Student: A glutamine on a helix of Crl, the sigma factor-binding protein of Enterobacterales, meets several side chains of this 91-residue minibinder.

The target is: MTSSLNPTRGKLLKRFAQIGPYIREQQCQESQFFFDCLAVCVNKKVVPEKREFWGWWMKLERNNEQLIYHYQIGLFDKNGDWIHQNISKNDVAESINETLIRFHQFLKTAVSELEMTLIPDEKMNKFPLPIQP

The starting binder is: GLKYMKWEGDILKVKIEAKGETITFSISEKEIREKKISYKEMQKILQKKLKEVEIKLRKLGVSEKEAKKILSKTDFYVFRALVWIFEDEDD

Predicted starting complex, target first:
Amino acid sequence: MTSSLNPTRGKLLKRFAQIGPYIREQQCQESQFFFDCLAVCVNKKVVPEKREFWGWWMKLERNNEQLIYHYQIGLFDKNGDWIHQNISKNDVAESINETLIRFHQFLKTAVSELEMTLIPDEKMNKFPLPIQP
Amino acid sequence: GLKYMKWEGDILKVKIEAKGETITFSISEKEIREKKISYKEMQKILQKKLKEVEIKLRKLGVSEKEAKKILSKTDFYVFRALVWIFEDEDD
Repeated sequence: MTSSLNPTRGKLLKRFAQIGPYIREQQCQESQFFFDCLAVCVNKKVVPEKREFWGWWMKLERNNEQLIYHYQIGLFDKNGDWIHQNISKNDVAESINETLIRFHQFLKTAVSELEMTLIPDEKMNKFPLPIQP
Repeated sequence: GLKYMKWEGDILKVKIEAKGETITFSISEKEIREKKISYKEMQKILQKKLKEVEIKLRKLGVSEKEAKKILSKTDFYVFRALVWIFEDEDD
């Protein structure tokens, strides 16, 4: 009758940090985990501290043994603001999708190892997404 | 909050102002390259530096909520300024 105890927030943070440089601990909350990826630089002629990046973010909301994920693809602009948008350039979209798909695969593995379930947020965009449940 | 962040040569200098005081730290491009610090290792180094900033902010009387806002913004901006070190150069 011994059941697995729910992992602590600290254990989750430690495991998620192993997936890559995507977790933003300063933006995580008690039941929320935040990740982002600055995948493709818009213009490399701009000084590094003001560059814009096409990429993605993903947020996990914890409900007991479930982690509900929600993500968007778009632009991290020069002011650090997020702009949700479709990316029309095929090579840029491909690069973004590649990083996101790979991250999701590693995340699914990590979540499974912790005996939790990774579930897509039902409110996510109905437009075809690079990650399918 | 975050007042200054700029590459001065091969040093990224960061200044945070709070309660009339200035908190600074820097990150060296040369050190990253010489020690072959990976992208993932740089993330850990940045979190360590941000923890030190948090301690200083709290000692100055900045609330936990205000400190978290400053750290979140600083984390994003500093990390963005470092990305180019880990990408192939574009001629």

What surrounds that glutamine?

Tutor: Crl's Gln26 faces binder helices 2 and 3. Helix 3 also reaches Crl's Leu38, Phe53 and the loops around Glu49 and Asn79. Every structure and binding outcome here is predicted, not measured. Each design is compared with the baseline, the best so far.

Student: Binder Ile11 makes no steady contact, while Trp84 rests on Crl's Pro48. How does binding shift, if at all, with I11T and W84Q?

Tutor: Predicted binding shifts sharply downward, with no reliable pose. Losing ring-against-proline packing may matter, though neither substitution is isolated.

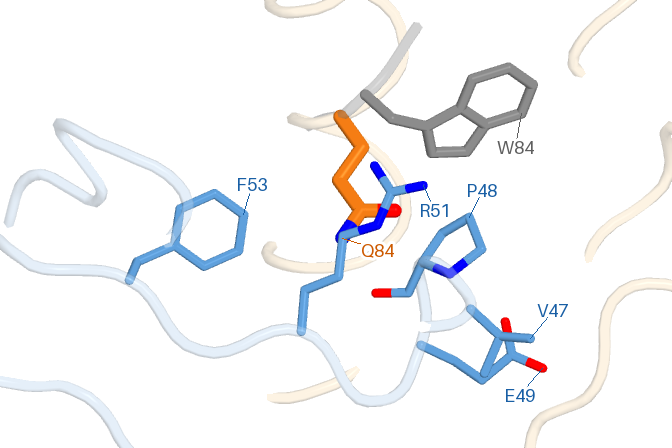
W84Q laid onto the earlier pose near Crl's Pro48, with the old side chain gray, the new orange and target residues blue. These views use one predicted model apiece and draw its polar contacts as dashes; the discussion ignores those that don't recur across predictions.

Student: Binder Met5 lies against Crl's Glu49, and Asp91 has no steady partner. Would M5V with D91N improve on the baseline?

Tutor: Yes, a predicted improvement, and both carry forward. Val5 only grazes Glu49, which gains a backbone hydrogen bond with binder Trp7. Valine may suit strand 1, but the credit can't be divided.

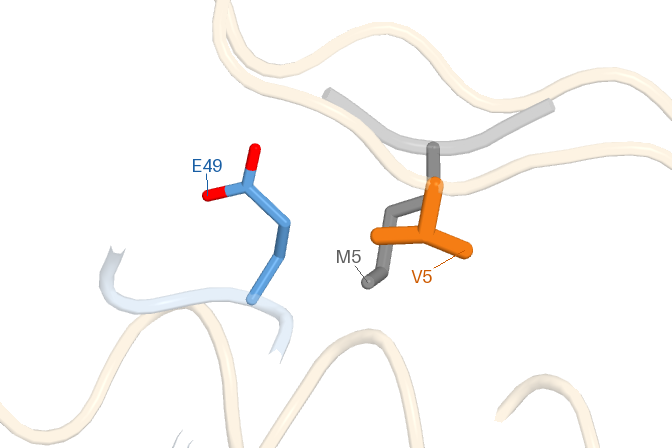
M5V beside Crl's Glu49.

Student: Binder Trp7 also leans on Crl's Pro48. True or false: W7F weakens binding.

Tutor: True, it is modelled as far weaker. Phe7 keeps both partners, while binder Gln43 leaves Crl's Pro21. Those contacts hardly explain so large a drop.

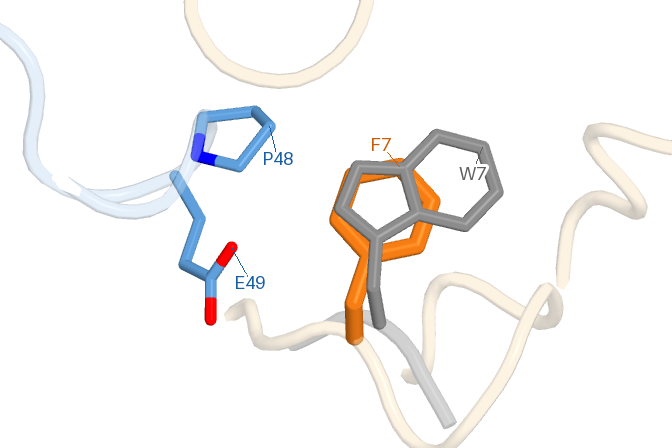
W7F beside Crl's Pro48 and Glu49.

Student: Binder Tyr77 touches Crl's Asn79 and hydrogen-bonds its backbone. Does Y77L, with W7K at the Pro48 contact, bring stronger binding?

Tutor: Yes, stronger predicted binding, making this the baseline. Lys7 keeps just the backbone bond, and Leu77 skims Crl's Asn79 and Gly80. Binder Lys73 now bonds Asn79's backbone and forms a salt bridge with Crl's Asp81, while binder Tyr39 bonds Crl's Arg24. These links may outweigh the lost packing.

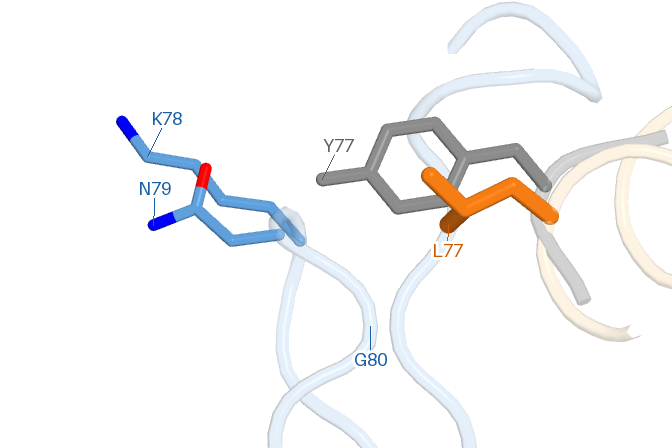
Y77L near Crl's Asn79 and Gly80.

Student: Given Leu77's light contact, is L77Y a gain-of-affinity substitution?

Tutor: No, it greatly reduces predicted affinity, leaving no dependable pose. So leucine matters here, perhaps because tyrosine competes with binder Lys73 for Crl's Asn79.

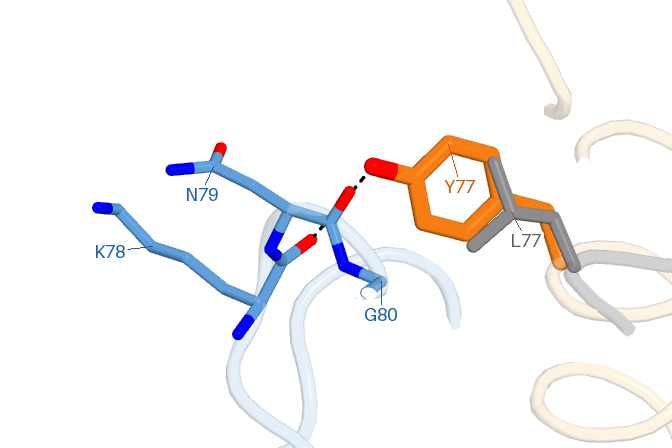
L77Y near Crl's Lys78, Asn79 and Gly80.

Student: Binder Asp75 contacts Crl's Arg24 and Gln26. Binder Phe76 covers Crl's Asp36, Leu38, Phe76 and Gly80. Rate D75T with F76H: helps, hurts or neutral?

Tutor: Hurts badly in the prediction, which finds no convincing complex. Histidine may be too polar for that patch, or branched threonine may strain helix 3.

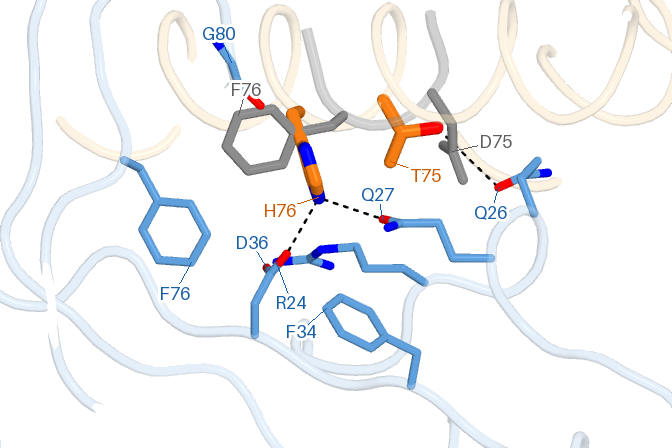
D75T and F76H near Crl's Arg24, Gln26 and Phe76.

Student: Binder Tyr39 meets Crl's Pro21 and Arg24. Binder Arg80 lies against Crl's Leu38, Lys50 and Phe53, bonding the backbone of Glu49, Arg51, Asp77 and Lys78. How does binding shift with Y39W and R80Y?

Tutor: Steeply downward, as computed, and placement becomes uncertain. Tyrosine probably cannot reproduce arginine's fan of hydrogen bonds, though the bulkier Trp39 may contribute.

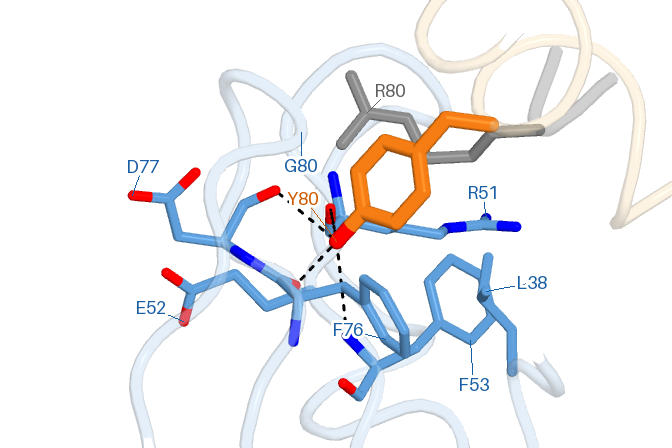
R80Y among Crl's Leu38, Arg51, Phe53 and Asp77.

Student: Binder Ser72 bonds the backbone of Crl's Gln26 and touches Gln27, while Lys73 holds Crl's Asn79 and Asp81. Would S72L with K73H be an improvement?

Tutor: No, a major predicted setback, without a trustworthy pose. Leucine lacks serine's hydroxyl, and histidine is shorter than lysine and mostly uncharged. Either could be responsible.

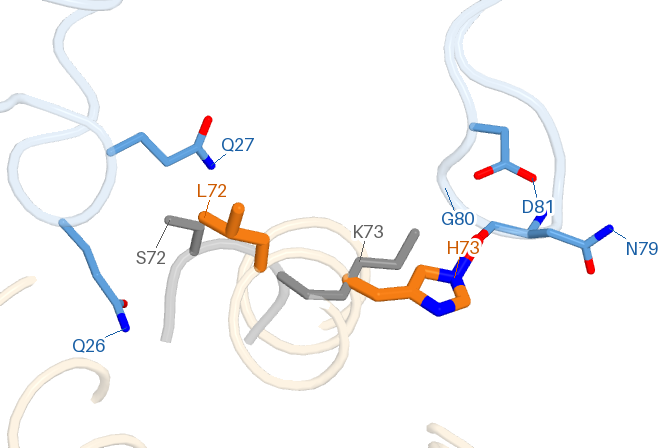
S72L and K73H near Crl's Gln26, Asn79 and Asp81.

Student: Binder Leu50 touches Crl's Gln26, and Trp84 still covers Crl's Pro48. True or false: L50F with W84Q weakens binding.

Tutor: True, expected binding is far weaker, and no clear pose emerges. Both designs containing W84Q fare poorly, which casts suspicion on it, but Phe50 might also crowd Gln26.

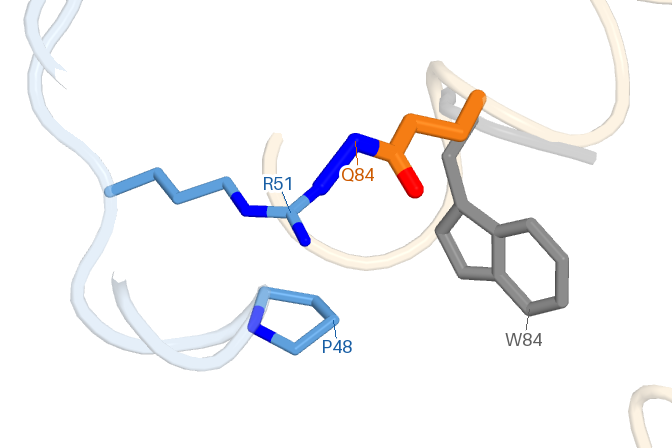
W84Q near Crl's Pro48 and Arg51.

Student: Binder Gln47 touches Crl's Glu25 and hydrogen-bonds Gln26. Binder Lys68 bonds Crl's backbone at Gln26 and Cys28. Do Q47A and K68Y bring stronger binding?

Tutor: No, modelled binding weakens greatly. Ala47 scarcely reaches Gln26, and Tyr68 engages Crl's Gln27 instead. Binder Leu71 and Asp75 also lose links to Gln26, suggesting that the whole cluster loosens.

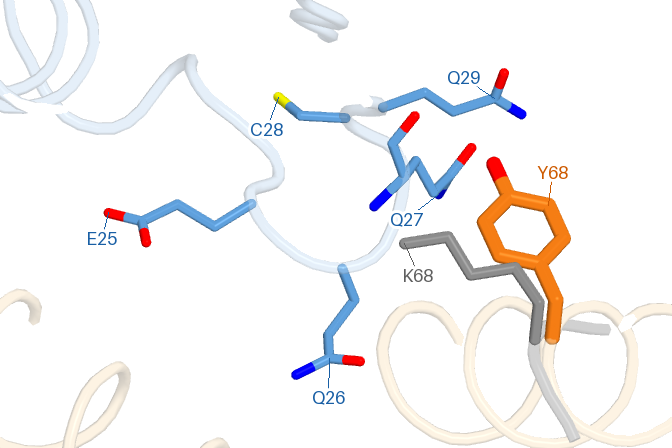
K68Y near Crl's Gln26, Gln27 and Cys28.

Student: Binder Phe79 sits on Crl's Arg24 and Leu38. Is F79P, with L50Q at the Gln26 contact, a gain-of-affinity pair?

Tutor: No, predicted affinity falls steeply, and the pose is unresolved. Proline likely disrupts helix 3 while removing an aromatic contact, and Gln50 may pack less well than leucine.

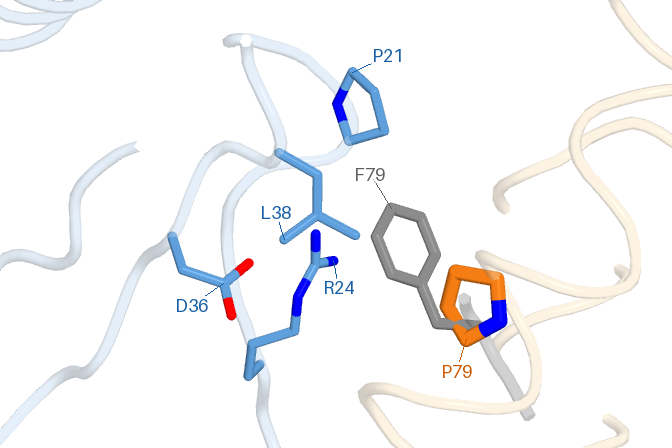
F79P near Crl's Pro21, Arg24 and Leu38.

Student: Binder Leu71 also flanks Crl's Gln26. Does L71E help, hurt or make no difference?

Tutor: It hurts predicted binding severely. Glu71 adds a hydrogen bond to Gln26, but binder Lys68 loses its bonds to Crl's backbone. The new negative charge may divert that lysine or sit poorly in a sheltered spot.

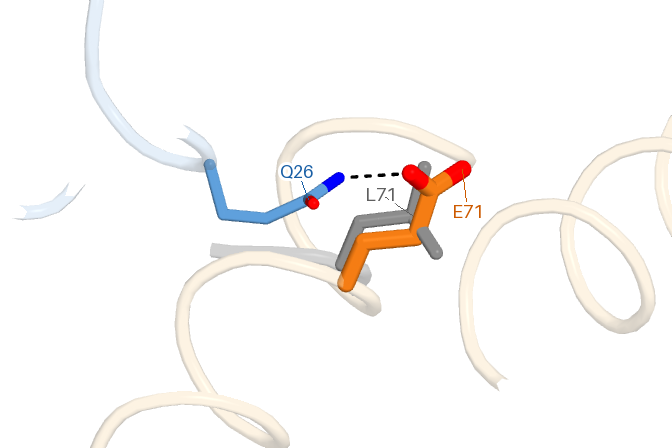
L71E beside Crl's Gln26.

Student: Binder Lys68 and Arg80 both hydrogen-bond Crl's backbone. How does binding shift with K68A and R80L?

Tutor: Far downward in the model, with no credible arrangement. Neither new side chain can donate hydrogen bonds, a plausible cause, although their shares are unknown.

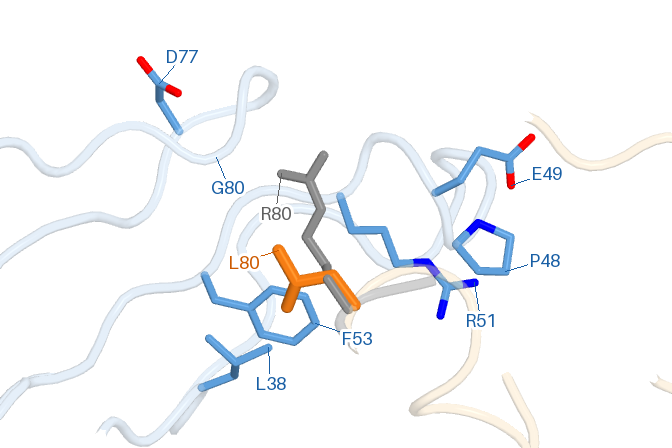
R80L laid onto the earlier pose near Crl's Leu38, Glu49 and Phe53.

Student: Back at binder Leu71, against Crl's Gln26, would L71D improve on the baseline?

Tutor: No, a large predicted setback, with no reliable pose. Both acids fare poorly as single substitutions, suggesting that this position prefers uncharged, hydrophobic packing.

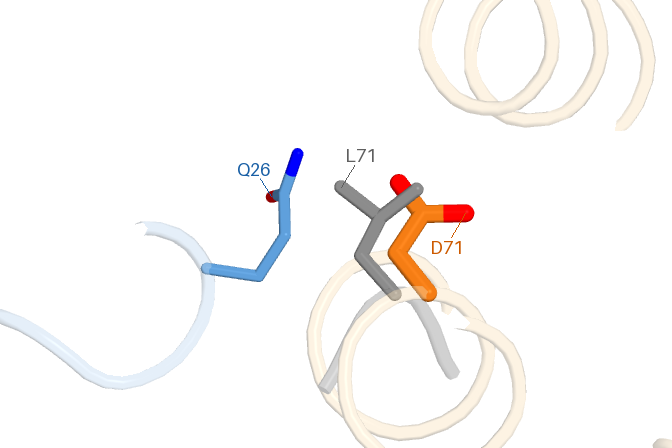
L71D beside Crl's Gln26.

Student: Binder Lys7 has only its backbone bond with Crl's Glu49. True or false: K7W weakens binding.

Tutor: False, predicted binding is stronger, and this becomes the baseline. Trp7 keeps that bond and spreads over Crl's Pro48 and Glu49. Binder Phe79 gains Crl's Pro21, though Tyr39 loses its bond to Crl's Arg24. The broad ring probably adds useful packing, implying that the earlier paired gain comes from Y77L.

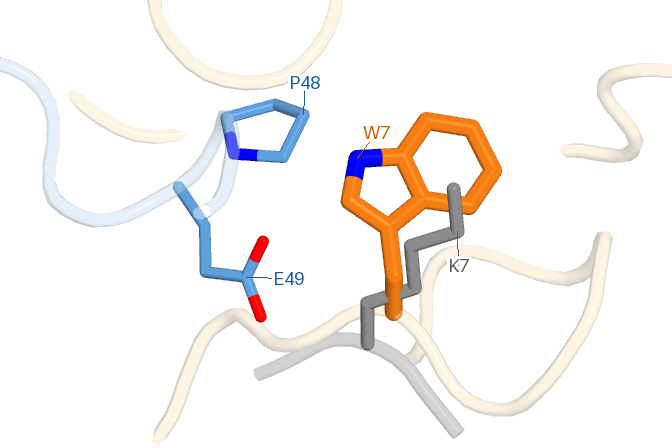
K7W beside Crl's Pro48 and Glu49.

Student: Binder Lys6 touches Crl's Glu49, and Lys73 still holds Crl's Asn79 and Asp81. Do K6M and K73E bring stronger binding?

Tutor: No, computed binding weakens drastically, and no pose is convincing. Both remove positive charge near Crl's acids, and Glu73 probably repels Asp81.

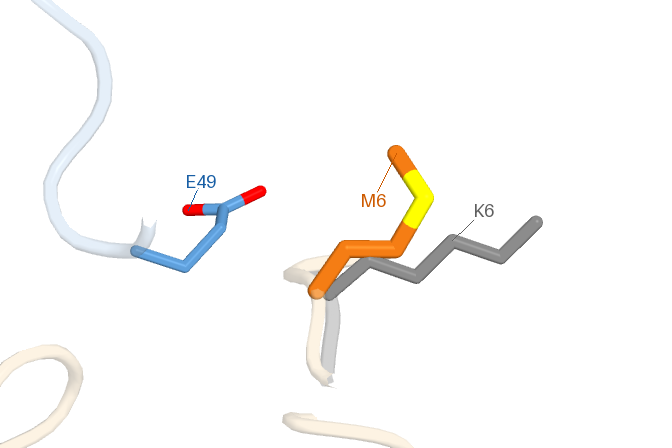
K6M laid onto the earlier pose beside Crl's Glu49.

Student: Binder Phe76 still occupies the patch around Crl's Asp36 and Leu38. Is F76Y a gain-of-affinity substitution?

Tutor: No, it sharply reduces predicted affinity. Tyr76 retains Crl's Leu38, Phe76 and Gly80 but loses Asp36, while binder Leu71 and Asp75 lose links to Crl's Gln26. The added hydroxyl may not fit, nudging helix 3.

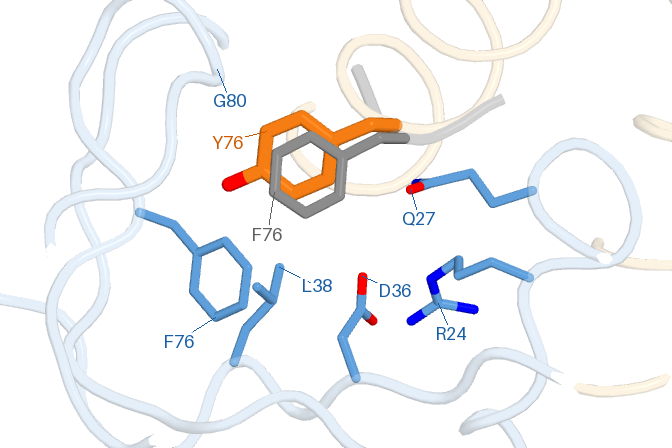
F76Y among Crl's Asp36, Leu38, Phe76 and Gly80.

Student: Which design ranks highest overall?

Tutor: The one carrying M5V, Y77L and D91N, with Trp7 restored. It is predicted to bind far better than the start, with a confidently modelled interface.

Its sequence is: GLKYVKWEGDILKVKIEAKGETITFSISEKEIREKKISYKEMQKILQKKLKEVEIKLRKLGVSEKEAKKILSKTDFLVFRALVWIFEDEDN

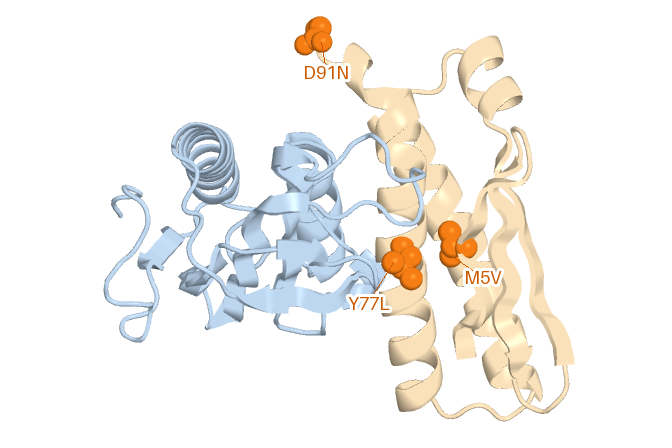
The final complex, with Crl pale blue, the binder pale orange and side chains differing from the start as orange spheres.

Student: What does Crl want from a binder?

Tutor: The predictions favor an interface carried by helix 3. Single substitutions support binder leucine at 71 against Crl's Gln26, phenylalanine at 76 against Crl's Leu38 and Phe76, and leucine over tyrosine at 77. On strand 1, they support tryptophan at 7 against Crl's Pro48.

With less certainty, paired substitutions favor keeping binder Arg80, Lys68 and Ser72 for bonds to Crl's backbone, Lys73 opposite Crl's Asp81, Gln47 and Leu50 around Crl's Gln26, and aromatic Phe79 and Trp84 for packing.

The predictions disfavor acids at binder position 71, a more polar ring at 76 and phenylalanine at 7, and probably also an acid at 73 or proline within helix 3.